Fitting a helical minibinder to an aromatic surface on a phospholipase

The site on this Pseudonocardiaceae phospholipase poses a problem of shape and solvation. A helix displays broad tryptophan and tyrosine rings among small residues and glutamines, and the flanking loops add prolines and more rings. A binder has to cover this uneven, greasy surface while leaving its polar groups with partners.

The target sequence is: MPASALRRTLRGAVGTAAVTVTLFLGSGVAPAASAQEITDDYLYDLSLSQFSTTRATAPHSDVLDWSSDACSWSPDKPLGYDFTAACHRHDFGYRNYKSQSRFTEANRKAIDDNFHADMKTICAGRWQCDGAAWTYYQAVRQFGAS

The starting binder, 63 residues with two helices facing the site, is: MTKKEKEELKKKLKKTYEELREELIKYFKEQPDPDEEDMKEILELLAMFEMKAYKKIENAEDQ

Predicted starting complex, target first:
Amino acid sequence: MPASALRRTLRGAVGTAAVTVTLFLGSGVAPAASAQEITDDYLYDLSLSQFSTTRATAPHSDVLDWSSDACSWSPDKPLGYDFTAACHRHDFGYRNYKSQSRFTEANRKAIDDNFHADMKTICAGRWQCDGAAWTYYQAVRQFGAS
Amino acid sequence: MTKKEKEELKKKLKKTYEELREELIKYFKEQPDPDEEDMKEILELLAMFEMKAYKKIENAEDQ
Repeated sequence: MPASALRRTLRGAVGTAAVTVTLFLGSGVAPAASAQEITDDYLYDLSLSQFSTTRATAPHSDVLDWSSDACSWSPDKPLGYDFTAACHRHDFGYRNYKSQSRFTEANRKAIDDNFHADMKTICAGRWQCDGAAWTYYQAVRQFGAS
Repeated sequence: MTKKEKEELKKKLKKTYEELREELIKYFKEQPDPDEEDMKEILELLAMFEMKAYKKIENAEDQ
């Protein structure tokens, strides 16, 4: 995903110039981290557990949309498996990409693929859970474009 | 969306979900000692999603 390439290019500026940070008198923004870069970091570079911890404090809420209705489009937790954390990150991806005018079909697919991967992490190799996760993935592929 | 366009989308949706059900059933049969109650529960989940997609097509604006 483009986030890892952008992360390497842009975030290195902070670590390179600890002394020159005092010389950024004209900079009103944290070193080059845009809302888009922060969104992509949280979507694609954090573990799901790290995302959930980060979400609890809702950082950068002036530019990021942390709202979520979790998995409300799904009435049941299949086989008792709780995909709430994955749904939170999926909502985060959709809502922030929409507000940033980046919600293309290609980007939606990437967010949905990440959602599938997040659910499979929750499943931890349990094949019944993987079946449920696959079903949720197919649902967002079919519904989410609207 | 016209009534004809809605019916065409419903037909495509039905075919899509038939293929998804077949793939899911195949997946379960490939597992060691698959639990048929677990398979039934996940098939019901898939059917619920099909119903929601169908309802979305029915409720689409007529323009």

All structures here are computed, as is every judgment that binding rises, falls or holds. Residues numbered up to 63 are the binder's, and those from 73 upward are the target's. Each mutant is made from and compared with the incumbent, the best design so far.

The first mutant combines Glu23Val, Tyr27Val and Leu45Trp. In the first helix, Glu23 rests on Trp134, while Tyr27 lies against Trp127 and hydrogen bonds to its backbone. Leu45, in the second helix, touches Pro78, Thr135 and Tyr136. Here the mutations lower predicted binding sharply. No reliable pose emerges, so we can only suspect the lost hydrogen bond or crowding at 45.

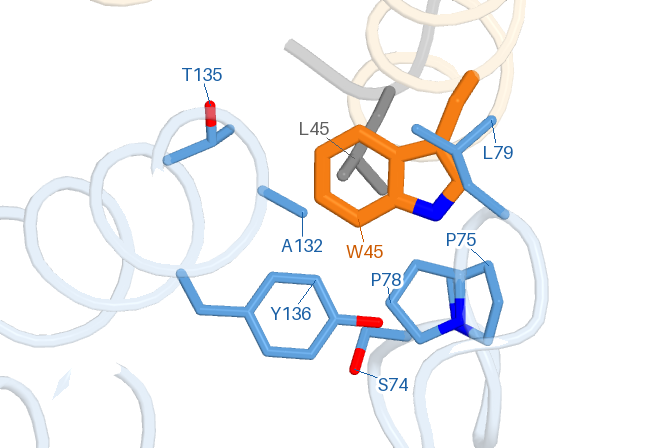
Leu45Trp near target Pro78, Thr135 and Tyr136, with the old side chain gray, the new one orange and target residues blue. Dashes in these pictures mark polar contacts in a single prediction; the text follows the consensus of the predictions, so the two can differ.

Next come Glu23Gln, Glu36Lys and Glu61Pro. Of these glutamates, only Glu23 has a steady partner, Trp134. The computed effect on binding is favorable, and all three mutations enter the incumbent. Gln23 keeps that contact, and the other two stay off the target. A neutral amide may suit the indole better than a carboxylate, but the credit cannot be divided.

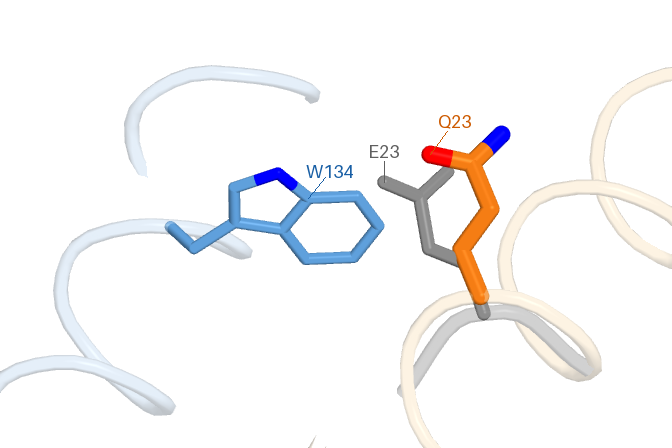
Glu23Gln beside target Trp134.

Leu24Trp, Gln31Trp and Leu45Phe put rings where Leu24 meets Trp134, loop residue Gln31 meets Trp127, and Leu45 sits among Pro75, Pro78, Ala132 and Tyr136. The predicted affinity trails the incumbent's badly. Trp24 reaches Trp127 and Gly131 and hydrogen bonds to Thr135, Phe45 adds Leu79 and Thr135, and Trp31 finds no partner. The binder shifts and loses Tyr27's hydrogen bond, suggesting that the added bulk unseats it.

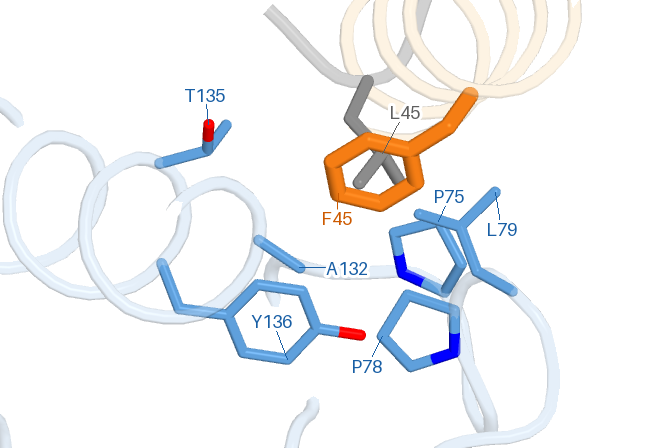
Leu45Phe among target Pro75, Pro78, Leu79 and Tyr136.

Tyr27Phe, Glu41Tyr and Phe49Leu alter the hydrogen bond donor at Trp127, a contact with Leu79, and a ring touching Trp73, Ser74, Thr135, Tyr136 and Ala139. Here modelled binding falls. Tyr41 adds Pro78, but Phe27 cannot make the hydrogen bond and Leu49 lets go of Ser74 and Tyr136. Either loss could be responsible.

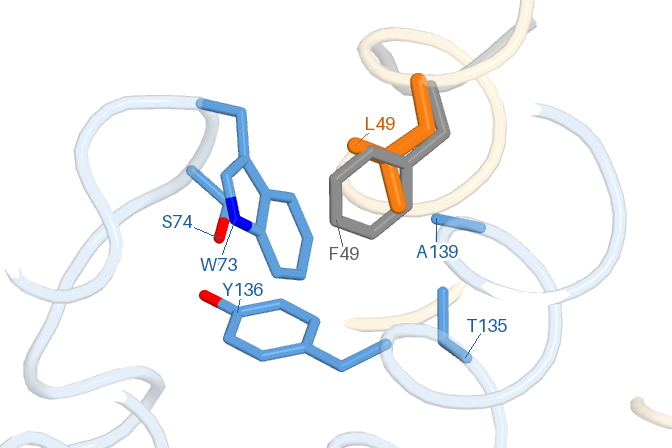
Phe49Leu facing target Trp73, Ser74, Thr135, Tyr136 and Ala139.

In Leu24Ile, Ile42Phe and Ala53Gly, the original residues touch Trp134, the Leu79, Gln128 and Gly131 patch, and Phe143, respectively. The predicted effect is strongly unfavorable. The complex has no dependable pose. Ile42 approaches a glycine, where space may be tight, and glycine at 53 could loosen the binder's helix.

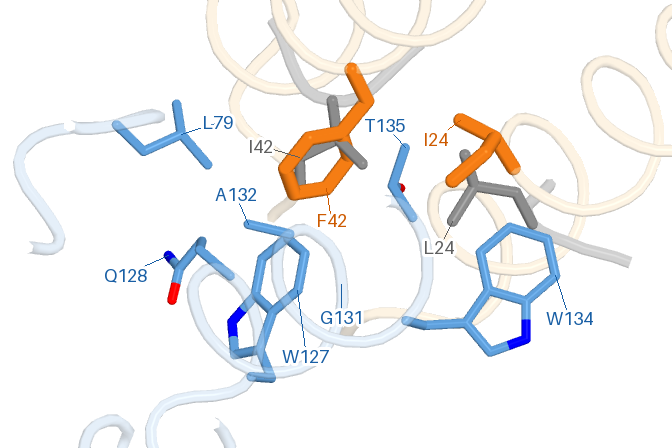
Ile42Phe and Leu24Ile near target Leu79, Gly131 and Trp134.

Leu24Ala, Leu45Met and Phe49Tyr change the leucine on Trp134 and the two residues sharing Tyr136. The computed affinity falls far short of the incumbent's. The binder's placement becomes uncertain. Alanine removes packing surface and tyrosine brings a hydroxyl into a greasy spot, both plausible costs.

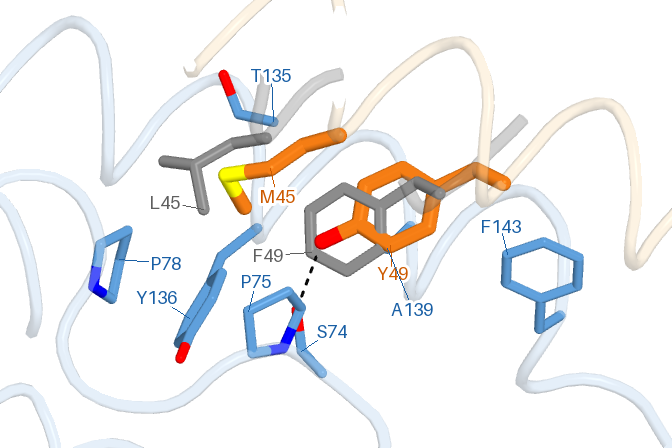
Phe49Tyr and Leu45Met near target Pro75, Pro78 and Tyr136.

Gln31Met, Leu45Trp and Ala53Trp replace contacts with Trp127, the proline pair and Phe143. Here predicted binding drops steeply. Again there is no trustworthy pose, though two new indoles on one helix may be more than the interface can hold.

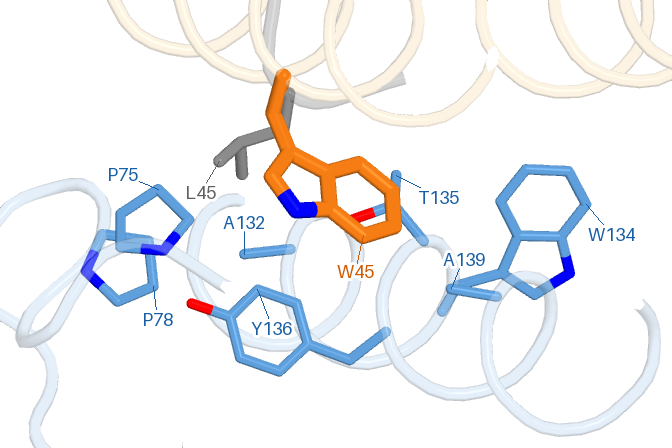
Leu45Trp, overlaid on the incumbent's pose, near target Pro75, Pro78 and Tyr136.

Pro34Leu and Glu41Arg involve a loop proline on Trp127 and the glutamate on Leu79. Their computed effect is unfavorable. Both new residues keep the same partners, so contacts do not explain it. A floppier loop or the reversed charge might.

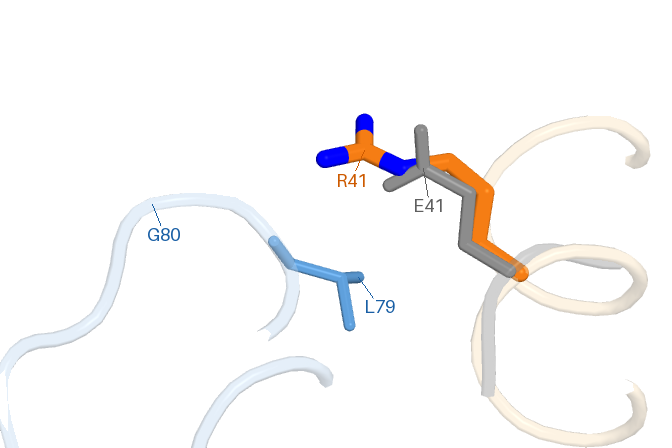
Glu41Arg beside target Leu79 and Gly80.

With Leu13Phe, Tyr27Met and Ala53Leu, we change a residue grazing Phe143, the tyrosine on Trp127, and an alanine against Phe143. The modelled affinity lies well below the incumbent's. Phe13 meets Gln142 and Leu53 stays on Phe143, but Met27 has no steady contact. Losing both ring and hydrogen bond is the likeliest cause.

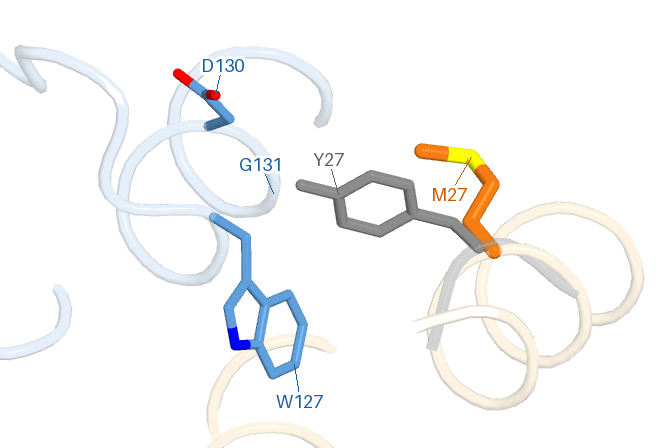
Tyr27Met near target Trp127, Asp130 and Gly131.

Gln23Ala, Tyr27Phe and Asp38Met affect the Trp134 contact and two hydrogen bonds, Tyr27's to Trp127 and Asp38's to Gln128. Here binding is predicted to weaken greatly. No pose is convincing. Neither replacement can supply the old hydrogen bond, and the pair may be what holds this end in register.

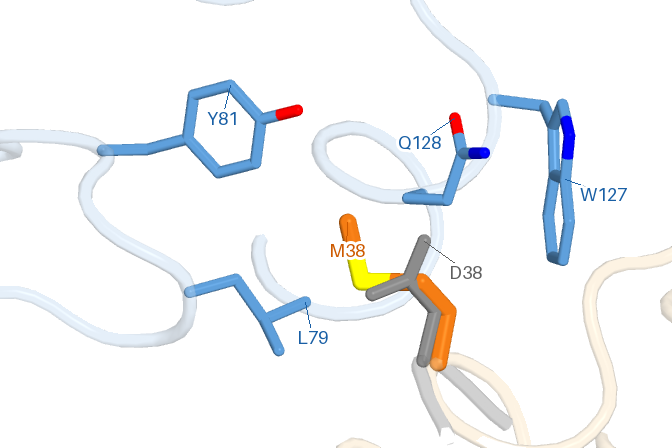
Asp38Met near target Leu79, Trp127 and Gln128.

Lys26Asp changes a residue with no steady target contact, and Lys56Arg one that hydrogen bonds to Ser146. The predicted effect is favorable, and both are carried forward. Arg56 keeps the bond and also lies against Phe143, while Asp38 picks up Trp127. The flat guanidinium plausibly suits an aromatic neighbor, although Asp26, still clear of the target, may contribute indirectly.

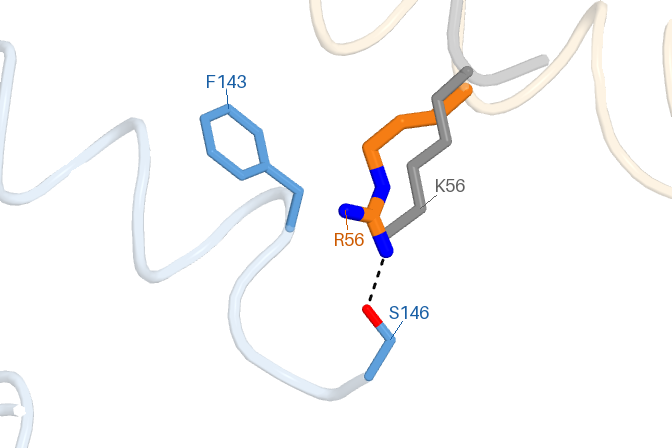
Lys56Arg beside target Phe143 and Ser146.

Leu20Ile, Asp35Ser and Lys52Arg replace a leucine on Trp134 and Gln138 and two residues that merely brush Trp127 and Trp73. The computed affinity trails the incumbent's. Ile20 keeps its partners and Arg52 hydrogen bonds to the Trp73 backbone, but Gln23 leaves Trp134 and Leu45 leaves Pro78. The new bond apparently does not repay the disturbed packing.

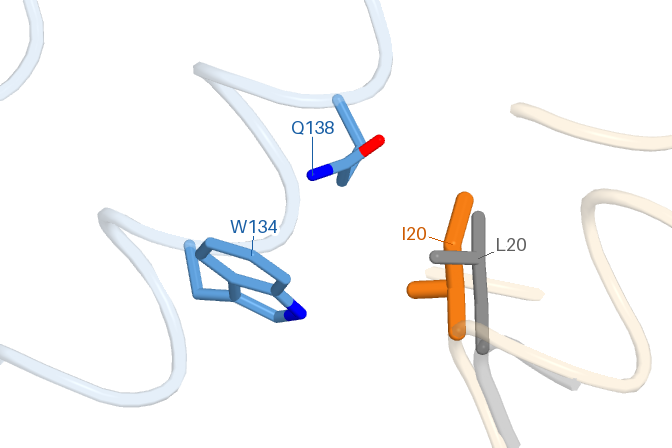
Leu20Ile against target Trp134 and Gln138.

Leu20Arg changes that same leucine, while Arg56Lys restores the original residue beside Phe143 and Ser146. Here predicted binding declines. Arg20 adds hydrogen bonds to Gln138 and Gln142, and Lys56 bonds to Ser146 and the Phe143 backbone but no longer packs on that residue. Polar contacts may gain little where water competes for them.

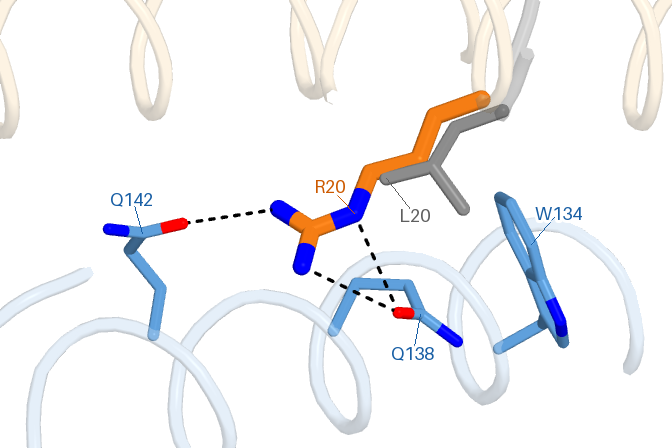
Leu20Arg with target Trp134, Gln138 and Gln142.

Asp38Glu, Leu45Lys and Arg56Met span the second helix, at its contacts with Gln128, the prolines and Ser146. The modelled effect is severely unfavorable. The binder finds no definite placement. Putting a charge in Leu45's largely nonpolar setting is an obvious suspect, though both hydrogen bonding positions change too.

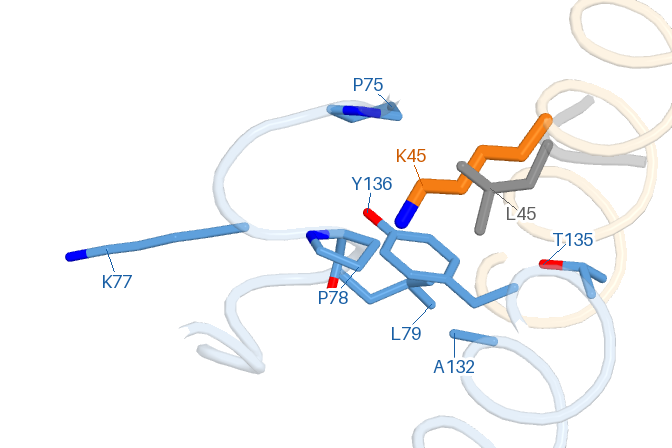
Leu45Lys, overlaid on the incumbent's pose, near target Pro75, Pro78 and Ala132.

Leu24Ile and Ile42Met exchange aliphatic side chains at Trp134 and at Leu79, Gln128 and Gly131. The predicted affinity is far below the incumbent's. No credible pose remains. Since size and greasiness hardly change, exact shape probably matters at one or both positions.

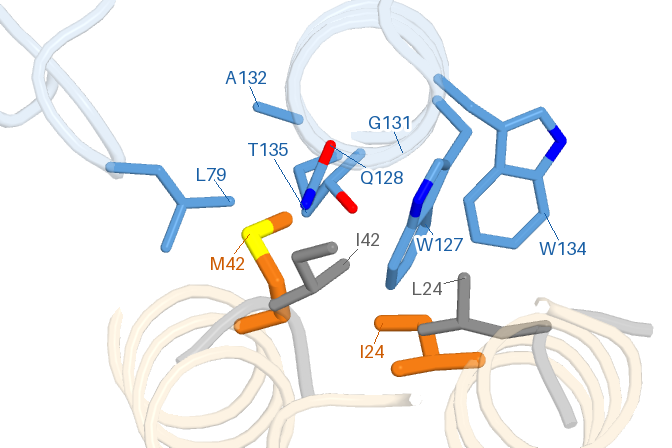
Ile42Met and Leu24Ile near target Leu79, Gly131 and Trp134.

Leu20Tyr, Glu41Gly and Leu45Thr alter the contacts with Trp134 and Gln138, with Leu79, and with the prolines. Here computed binding falls a long way. Tyr20 gains a hydrogen bond to Gln138, but Gly41 and Thr45 only skim the target. The shorter residues seem to leave the Pro75 to Leu79 loop poorly covered.

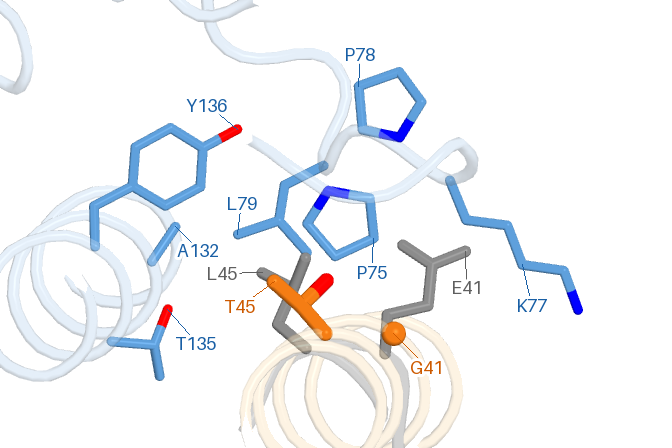
Leu45Thr and Glu41Gly near target Pro75, Pro78 and Leu79.

Ile25Leu, Glu50Tyr and Lys52Met change two residues without steady target partners and a lysine just reaching Trp73. The predicted effect is favorable, and all three join the incumbent. Tyr50 lies on Phe143 and Met52 on Trp73, while Leu25 stays off the target. Leu13 now packs on Phe143, though Arg56 stops doing so, and Thr16 and Leu20 replace Tyr17 at Gln142. Wider nonpolar cover of the rim probably helps, but no mutation is isolated.

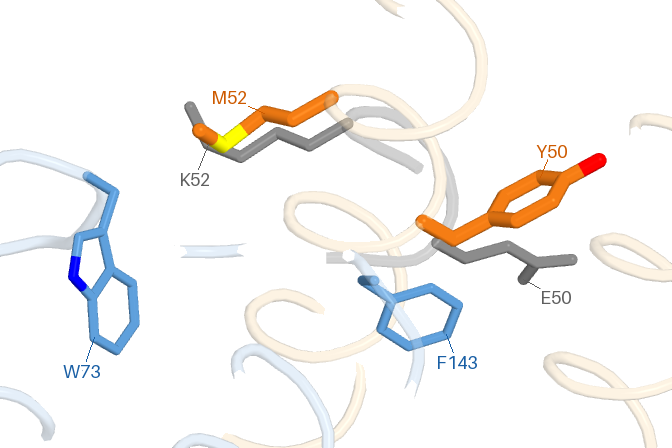
Lys52Met and Glu50Tyr with target Trp73 and Phe143.

Gln31Gly, Leu45Gly and Leu46Ala trim side chains touching Trp127, the prolines, and Thr135 and Phe143. The modelled affinity trails the incumbent's by a wide margin. The pose is no longer well defined, as one might expect after hollowing out the middle of the contact helix.

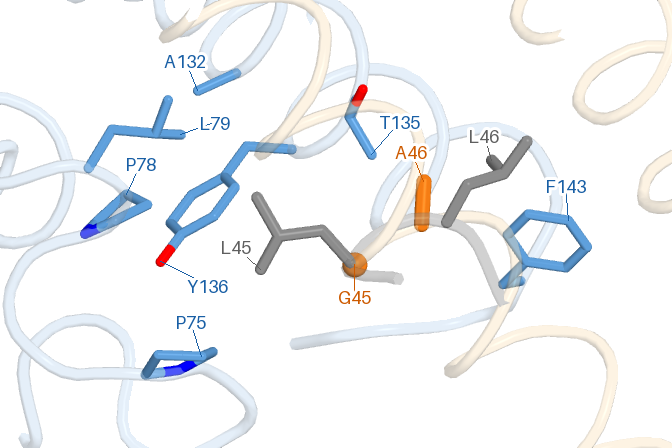
Leu45Gly and Leu46Ala, overlaid on the incumbent's pose, near target Pro78, Thr135 and Phe143.

Asp35Glu lengthens a loop residue grazing Trp127, and Tyr50Arg replaces a ring on Phe143. Here predicted binding holds about steady, and the incumbent stays. Both new residues make only glancing contact. The Tyr50 ring thus looks dispensable, and the earlier gain may owe more to Met52 or to removing Glu50's charge.

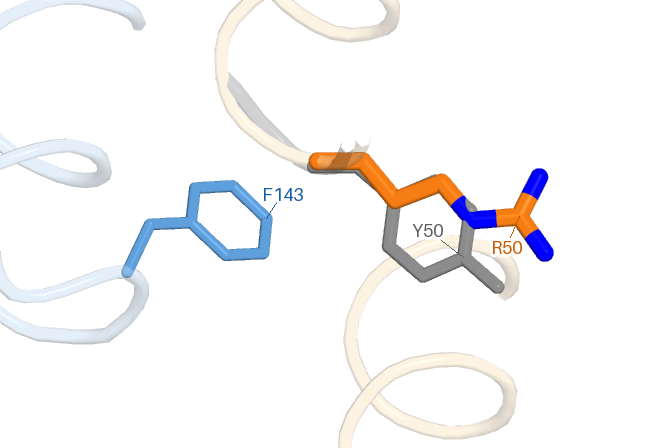
Tyr50Arg beside target Phe143.

The best design carries Glu23Gln, Ile25Leu, Lys26Asp, Glu36Lys, Glu50Tyr, Lys52Met, Lys56Arg and Glu61Pro. Its interface is confidently modelled, and it is predicted to bind far better than the start.

Its sequence is: MTKKEKEELKKKLKKTYEELREQLLDYFKEQPDPDKEDMKEILELLAMFYMMAYKRIENAPDQ

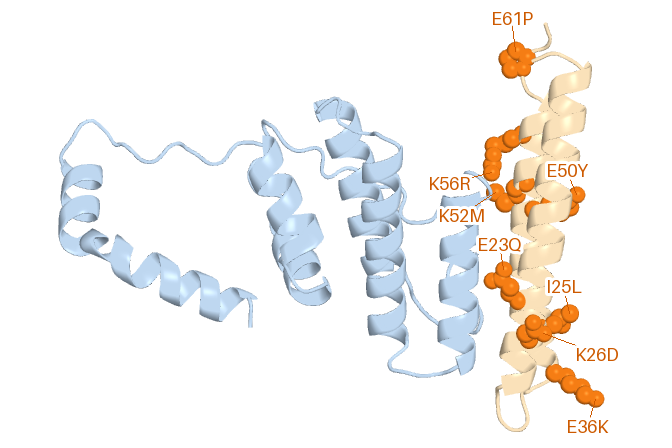
The final complex, with the target pale blue, the binder pale orange and side chains that differ from the start as orange spheres.

The predictions favor a closely fitted nonpolar center: Leu20 and Leu24 on Trp134, Ile42 over Gly131, Leu45 against Pro75 and Pro78, Leu46 on Thr135, and Phe49 reaching from Trp73 to Phe143. Every mutant altering Leu24, Ile42 or Leu45 fares much worse, always alongside other mutations. At one end, the models favor Tyr27's ring and hydroxyl at Trp127, with Asp38 bonding to Gln128 and Glu41 to the Leu79 backbone.

The predicted gains come with changes at the rim and away from the interface. The favored rim has a neutral amide at 23, methionine at 52 against Trp73, arginine at 56 bonding to the Phe143 backbone, and tyrosine or arginine at 50. The predictions argue against adding bulk, charge or cavities to the center, and against trading established packing for extra hydrogen bonds.